Q: The target is a DUF2187 domain-containing protein from Staphylococcus: MKIRDLNIDDYVIVYDIGKGENSEGMTVVGRVIDLIFNDENTNFAEINSMGNLYTITDNNYFDLWSNYIESKT

The starting antibody Fv, with VH and VL each numbered sequentially, is: VH: QVQLVQSGAEVKKPGSSVKVSCKASGYIFNNPYMHWVRQAPGQGLEWMGEINSQSGNTDYNQRFKGRVTITADESTSTAYMELSSLRSEDTAVYYCARYVLIGNKPSMIWGQGTLVTVSS VL: DIVMTQTPLSLSVTPGQPASISCRSSQSLVKSKNVILLHWYLQKPGQSPQLLIYEASYRASGVPDRFSGSGSGTDFTLKISRVEAEDVGVYYCMQAYQKPHTFGQGTKLEIK

Predicted complex (target, then binder):
Amino acid sequence: MKIRDLNIDDYVIVYDIGKGENSEGMTVVGRVIDLIFNDENTNFAEINSMGNLYTITDNNYFDLWSNYIESKT
Amino acid sequence: QVQLVQSGAEVKKPGSSVKVSCKASGYIFNNPYMHWVRQAPGQGLEWMGEINSQSGNTDYNQRFKGRVTITADESTSTAYMELSSLRSEDTAVYYCARYVLIGNKPSMIWGQGTLVTVSS
Amino acid sequence: DIVMTQTPLSLSVTPGQPASISCRSSQSLVKSKNVILLHWYLQKPGQSPQLLIYEASYRASGVPDRFSGSGSGTDFTLKISRVEAEDVGVYYCMQAYQKPHTFGQGTKLEIK
């Protein structure tokens, strides 16, 4: 899944919020509230998880929440 | 069938502490935050604080001046709220609550509530 | 702390008629790109609260379409297009814009 595949108001599951050398990151489910598409630069999405805002890129591990739910059935 | 089941009602004396448990069950991916809210008899709702159950990070309503401690045990899917130095005005129903997605739609699941009565 | 003020505090409605509840915040609840951190809850008699409307205008899972929310900034409205007997209870608005999260005083809805 790439940032360019997202739409505003999509729900996403993101597995790696805050992942780095000193953290394994956390899983967040939220709603896409902003998208910034760049032809030569990194694409961005802003995710709202009940008031907590996160920025994700194509370097993040994420999928549509609907795909996650279908995979669990 | 995500459920939050809280520990039973308690009667406490002023100056003591109470620890309320909240056990989550059901297999639906949840937001990591667990919230605690209380309601005094005949009164409105008051947010006490929250914990991120994955990181352990907490935020508290400063009205409690460090009397509240929220913890989580991820191995048992249980969160705890401890309120110390109890006063008669702490008599209330205490709720845990958690954001969930049911299908593609958000909801919030609340525990059944735990009555804590503080009286001498 | 953000003060949330509800009007009216009590509302008596004939079944099948509309109802409207107002909520005002002491500061704007608008976050980035029109994210509005205002939620509505219903507490039916003897029950825990339940989420009705999140982010001012979105219905939570299982909430009938006769419930709708609107507003932005500091002024918000919950509407019920046709009140049913099961809608009895206390309605709360709540802001999640900043901590501590705060609730309105509640609006008690009764059937006339």

A: Every structure and binding effect discussed here is a computer prediction, not a measurement.

Q: VH L101, in CDR-H3, rests against target Y11, V29 and W65. Tell me if L101F compromises binding.

A: It doesn't; it is predicted to strengthen it, and this variant becomes the incumbent. Phenylalanine meets the same three residues, and its ring probably suits this largely aromatic patch better. Elsewhere, VH N30, VH P32 and VL V35 gain contact with target V29, M26 and N48, respectively, while VH N31, Y33 and Q54 lose hydrogen bonds to the target.

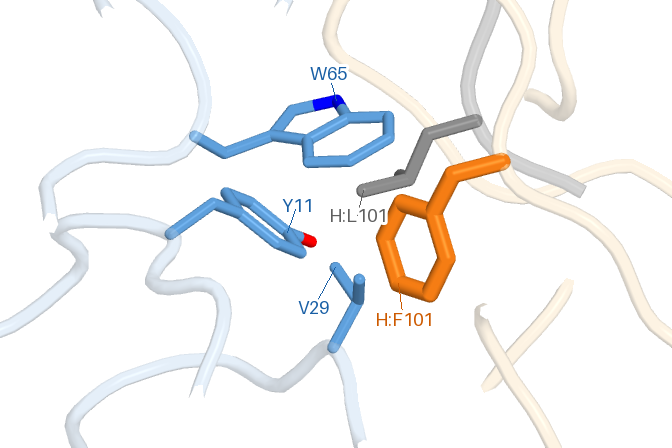
VH L101F is shown with the old side chain in gray, the new one in orange, and target Y11, V29 and W65 in blue. Dashes in these pictures mark polar contacts in a single prediction; the text follows the consensus of the predictions, so the two can differ.

Q: In the same loop, the backbone of VH G103 hydrogen-bonds to target W65. Is the G103E variant a stronger or weaker binder than the incumbent?

A: Neither; it is predicted to be about on par, so glycine stays. The hydrogen bond disappears and glutamate only grazes target W65 and I69, while VL K33 picks up target I33. The loss and gain may offset each other.

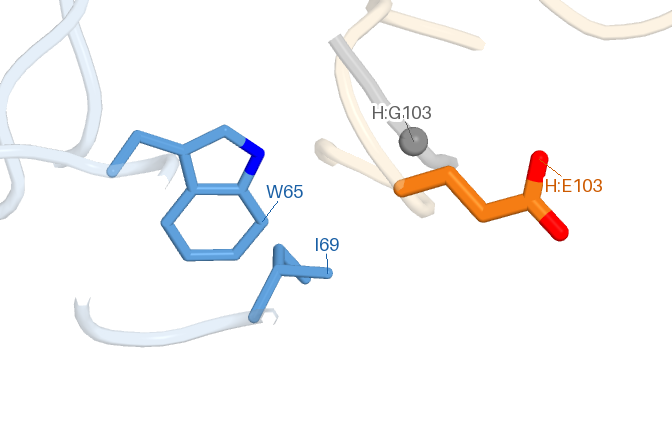
VH G103E is shown with target W65 and I69.

Q: Next door, VH N104 lightly brushes target Y11, W65 and I69. Is binding lower or higher after N104W?

A: Neither; computed binding is essentially the same, and the incumbent stands. Tryptophan settles against target S66, a small polar residue that probably offers a large ring little to bury.

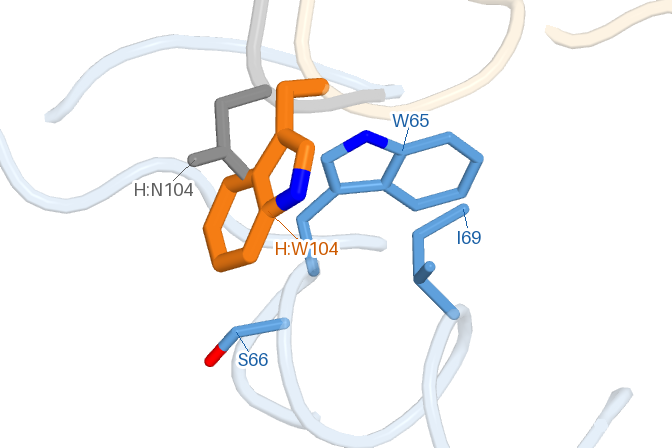
VH N104W appears beside target W65, S66 and I69.

Q: VH N30, in CDR-H1, lies against target V29, and their backbones share a hydrogen bond. Is binding preserved, improved, or reduced following N30V?

A: Improved, by prediction, so the mutation is carried forward. The backbone bond persists, and valine now leans on target M50. VH P106 also gains contact with target Y11, and VL Y58 with target R31. Valine is nonpolar and favors an extended backbone, which may suit pairing with this hydrophobic stretch of target strand.

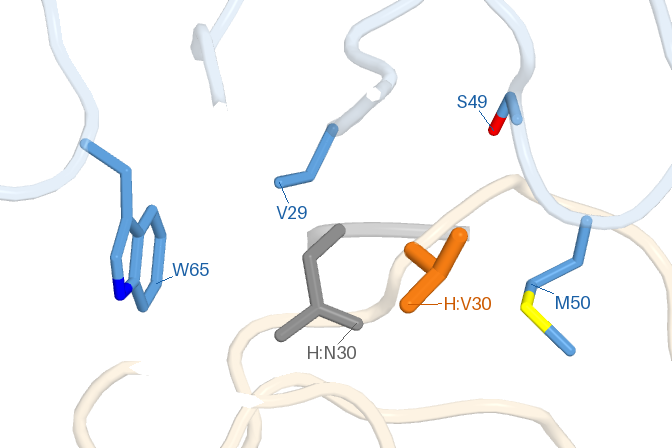
VH N30V is shown among target V29, S49, M50 and W65.

Q: VH Q54, in CDR-H2, sits against target M26. Relative to the incumbent, would Q54L be expected to raise or lower binding?

A: Neither; it would likely leave binding unchanged, and glutamine stays. Leucine meets the same methionine, so extra hydrophobicity seems to add little at this target loop.

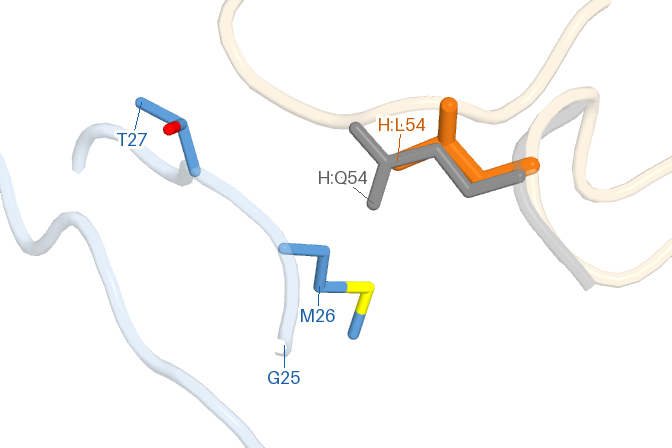
VH Q54L appears with target G25, M26 and T27.

Q: VH P106, in CDR-H3, contacts target Y11 and M50. Tell me if P106N compromises binding.

A: It doesn't; modelled binding strengthens, and the mutation joins the incumbent. Asparagine keeps only the M50 contact. VH V30 shifts from target M50 to V29, and VH G103 loses its backbone bond to target W65. These contacts don't explain the gain, though removing proline may let the loop relax.

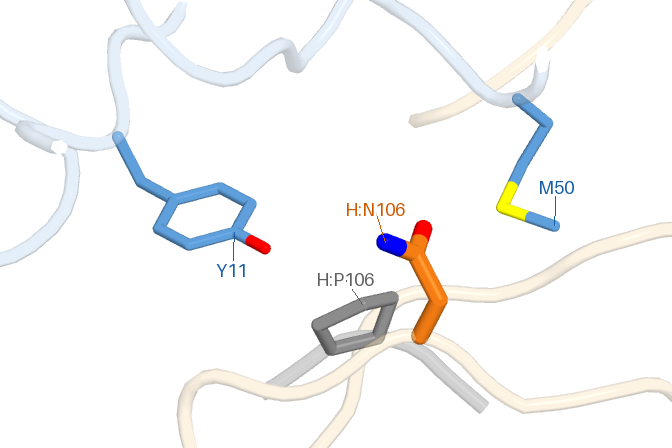
VH P106N is shown with target Y11 and M50.

Q: VL Q98, in CDR-L3, has no lasting contact with the target. Is the Q98E variant a stronger or weaker binder than the incumbent?

A: Neither; the prediction puts it about level, and it is not kept. Glutamate makes no consistent contact either, so its charge presumably finds no partner on the target.

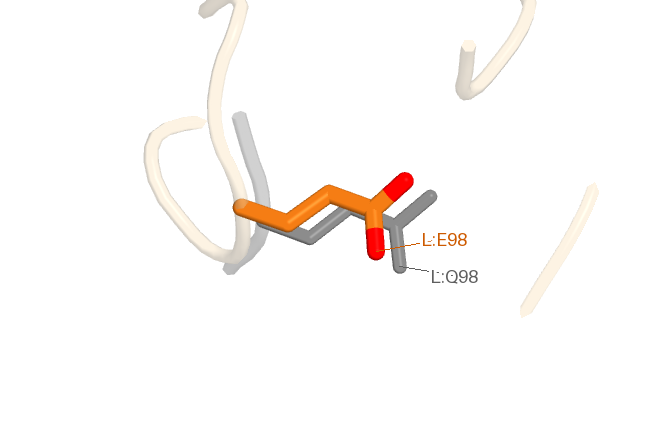
VL Q98E is shown with no target residue near enough to draw.

Q: VL V35, in CDR-L1, nestles against target I33 and N48. Is binding lower or higher after V35G?

A: Much lower, as modelled, so valine stays. Glycine hardly reaches I33, and VL K31 loses its hydrogen bond to the backbone of target G51. New contacts, from VL N34 to target I8 and VL Y58 to target D9, don't compensate. Removing the side chain probably leaves a gap and loosens the loop.

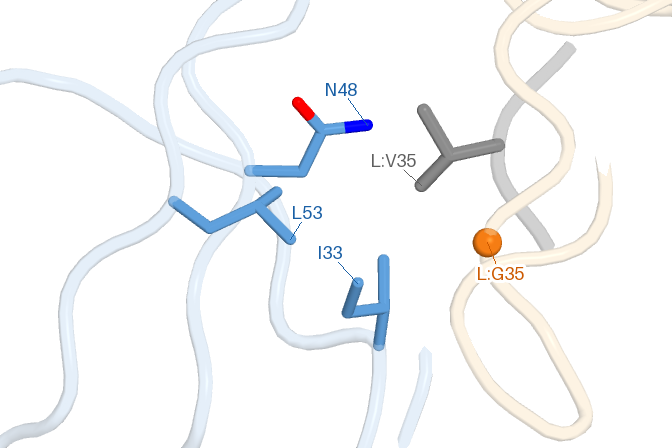
VL V35G appears beside target I33, N48 and L53.

Q: VL Y54, a framework residue, hydrogen-bonds to target Y11 and presses on target M50. Is binding preserved, improved, or reduced following Y54R?

A: Sharply reduced, in the prediction, so tyrosine is retained. The variant's placement on the target is too uncertain to describe its contacts. A flexible, charged arginine is plausibly a poor substitute for a ring that both covers methionine and positions a hydroxyl.

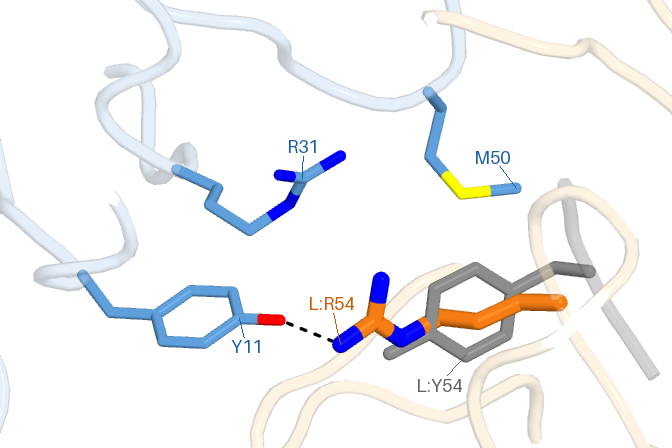
VL Y54R is shown with target Y11, R31 and M50.

Q: Back at VH Q54, which rests on target M26, would Q54P be expected to raise or lower binding relative to the incumbent?

A: Neither; binding would likely be unchanged, so the incumbent holds. Proline touches M26 just as glutamine and leucine do, suggesting that this contact depends little on side-chain chemistry.

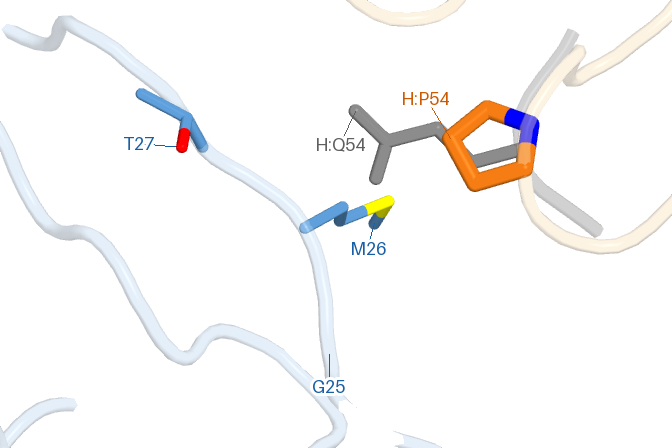
VH Q54P appears alongside target G25, M26 and T27.

Q: VL Y58, in CDR-L2, only skims target R31 in the incumbent. Tell me if Y58F compromises binding.

A: No, predicted binding is intact, though no better, so the mutation is left behind. Phenylalanine lies more fully against R31, and the tyrosine hydroxyl appears dispensable.

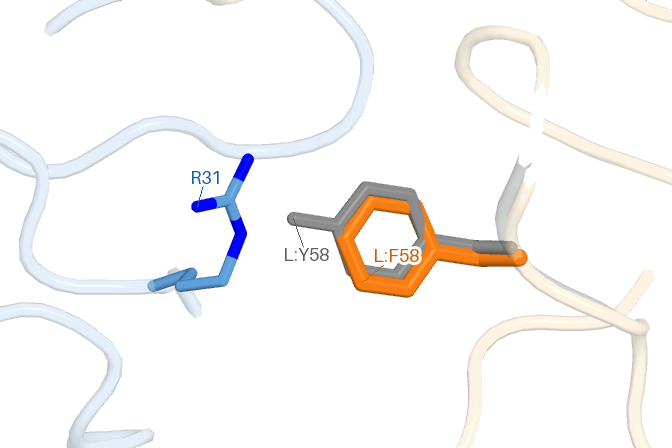
VL Y58F is shown next to target R31.

Q: VH Y99, in CDR-H3, is in contact with target M50. Is the Y99L variant a stronger or weaker binder than the incumbent?

A: Far weaker, by prediction, and tyrosine stays. Leucine still meets M50, so that contact alone doesn't explain the drop. Tyrosine's flat shape may fit better here or support the surrounding loop.

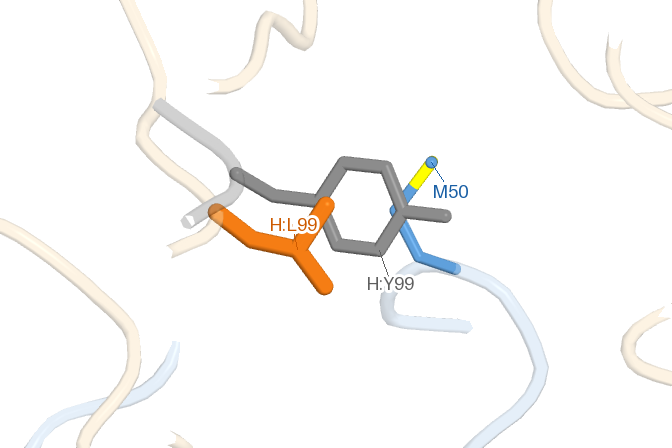
VH Y99L is shown with target M50.

Q: VH F29, in CDR-H1, makes only glancing contact with target T27. Is binding lower or higher after F29L?

A: Neither; it is computed to be essentially the same, and phenylalanine remains. Leucine touches T27 just as lightly, so both probably contribute little directly.

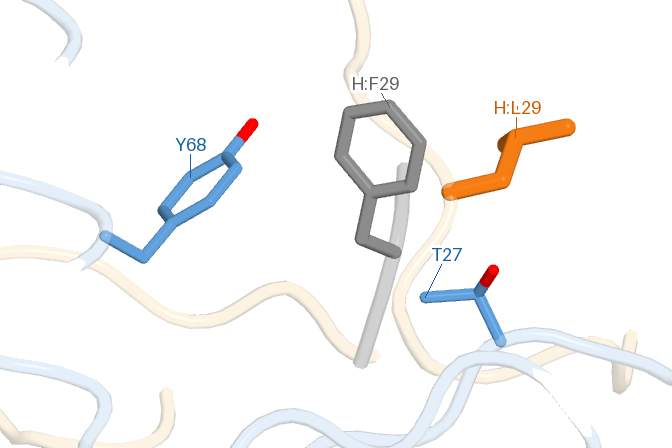
VH F29L appears with target T27 and Y68.

Q: Returning to VH Y99 and its contact with target M50, is binding preserved, improved, or reduced following Y99A?

A: Reduced, in the prediction, so the incumbent is unchanged. Alanine scarcely reaches M50 and probably leaves empty the space that the ring fills.

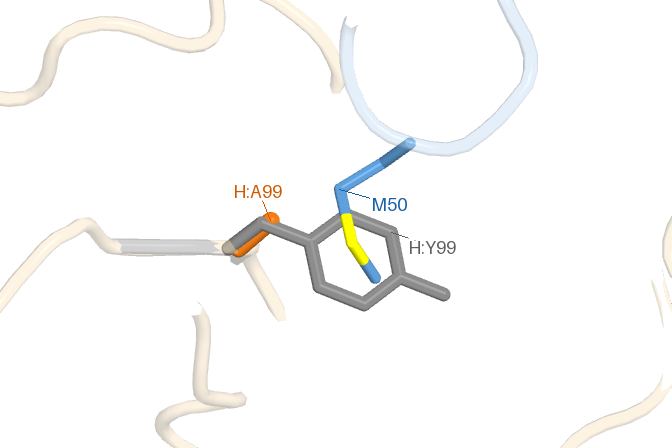
VH Y99A is shown beside target M50.

Q: VH Y99M replaces that same ring against target M50 with methionine. Would it be expected to raise or lower binding relative to the incumbent?

A: Lower it, most likely, and by a lot, so it is not kept. Methionine still contacts M50, but VL Y54 loses that residue and VH Y33 loses target N52, while VH N31 gains target M50 and VH N104 gains target Y11. Since leucine and methionine both fare worse than alanine, bulk of a different shape may disturb this site more than a gap does.

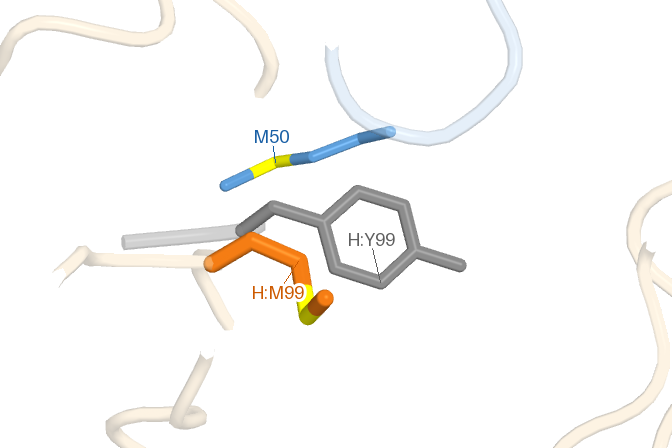
VH Y99M appears with target M50.

Q: Which design comes out best overall?

A: The one carrying VH L101F, N30V and P106N, with VL unchanged. It is predicted to bind far better than the start, and its interface is modelled with confidence. Its sequence is: VH: QVQLVQSGAEVKKPGSSVKVSCKASGYIFVNPYMHWVRQAPGQGLEWMGEINSQSGNTDYNQRFKGRVTITADESTSTAYMELSSLRSEDTAVYYCARYVFIGNKNSMIWGQGTLVTVSS VL: DIVMTQTPLSLSVTPGQPASISCRSSQSLVKSKNVILLHWYLQKPGQSPQLLIYEASYRASGVPDRFSGSGSGTDFTLKISRVEAEDVGVYYCMQAYQKPHTFGQGTKLEIK

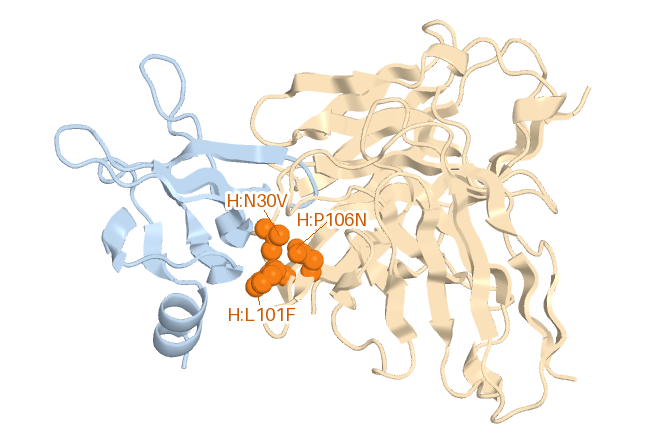
The whole final complex is shown with the target in pale blue, the binder in pale orange, and the side chains changed by VH N30V, L101F and P106N as orange spheres.

Q: What does this target want from a binder?

A: The predictions favor surrounding target M50 with VH Y99, VH N106, VL H39 and VL Y54, the last also hydrogen-bonding to target Y11. They prefer an aromatic ring at VH 101 against target Y11, V29 and W65, and asparagine over proline at VH 106. Compact, nonpolar valine suits both VH 30, whose backbone pairs with target V29, and VL 35, against target I33 and N48.

Polar contacts border these in the model, though no variant tests them directly. VL E55 forms a salt bridge with target R31 and a hydrogen bond with target N48, while VH N31 bonds to target S49 and VL K31 to the backbone of target G51.

The predictions argue against aliphatic replacements for VH Y99, arginine at VL 54 and glycine at VL 35. The mutations tried at VH 29, 54, 103 and 104 and at VL 58 and 98 make little computed difference. Overall, they favor well-fitted aromatic and nonpolar side chains around target M50, Y11 and V29 over added bulk or charge at the edges.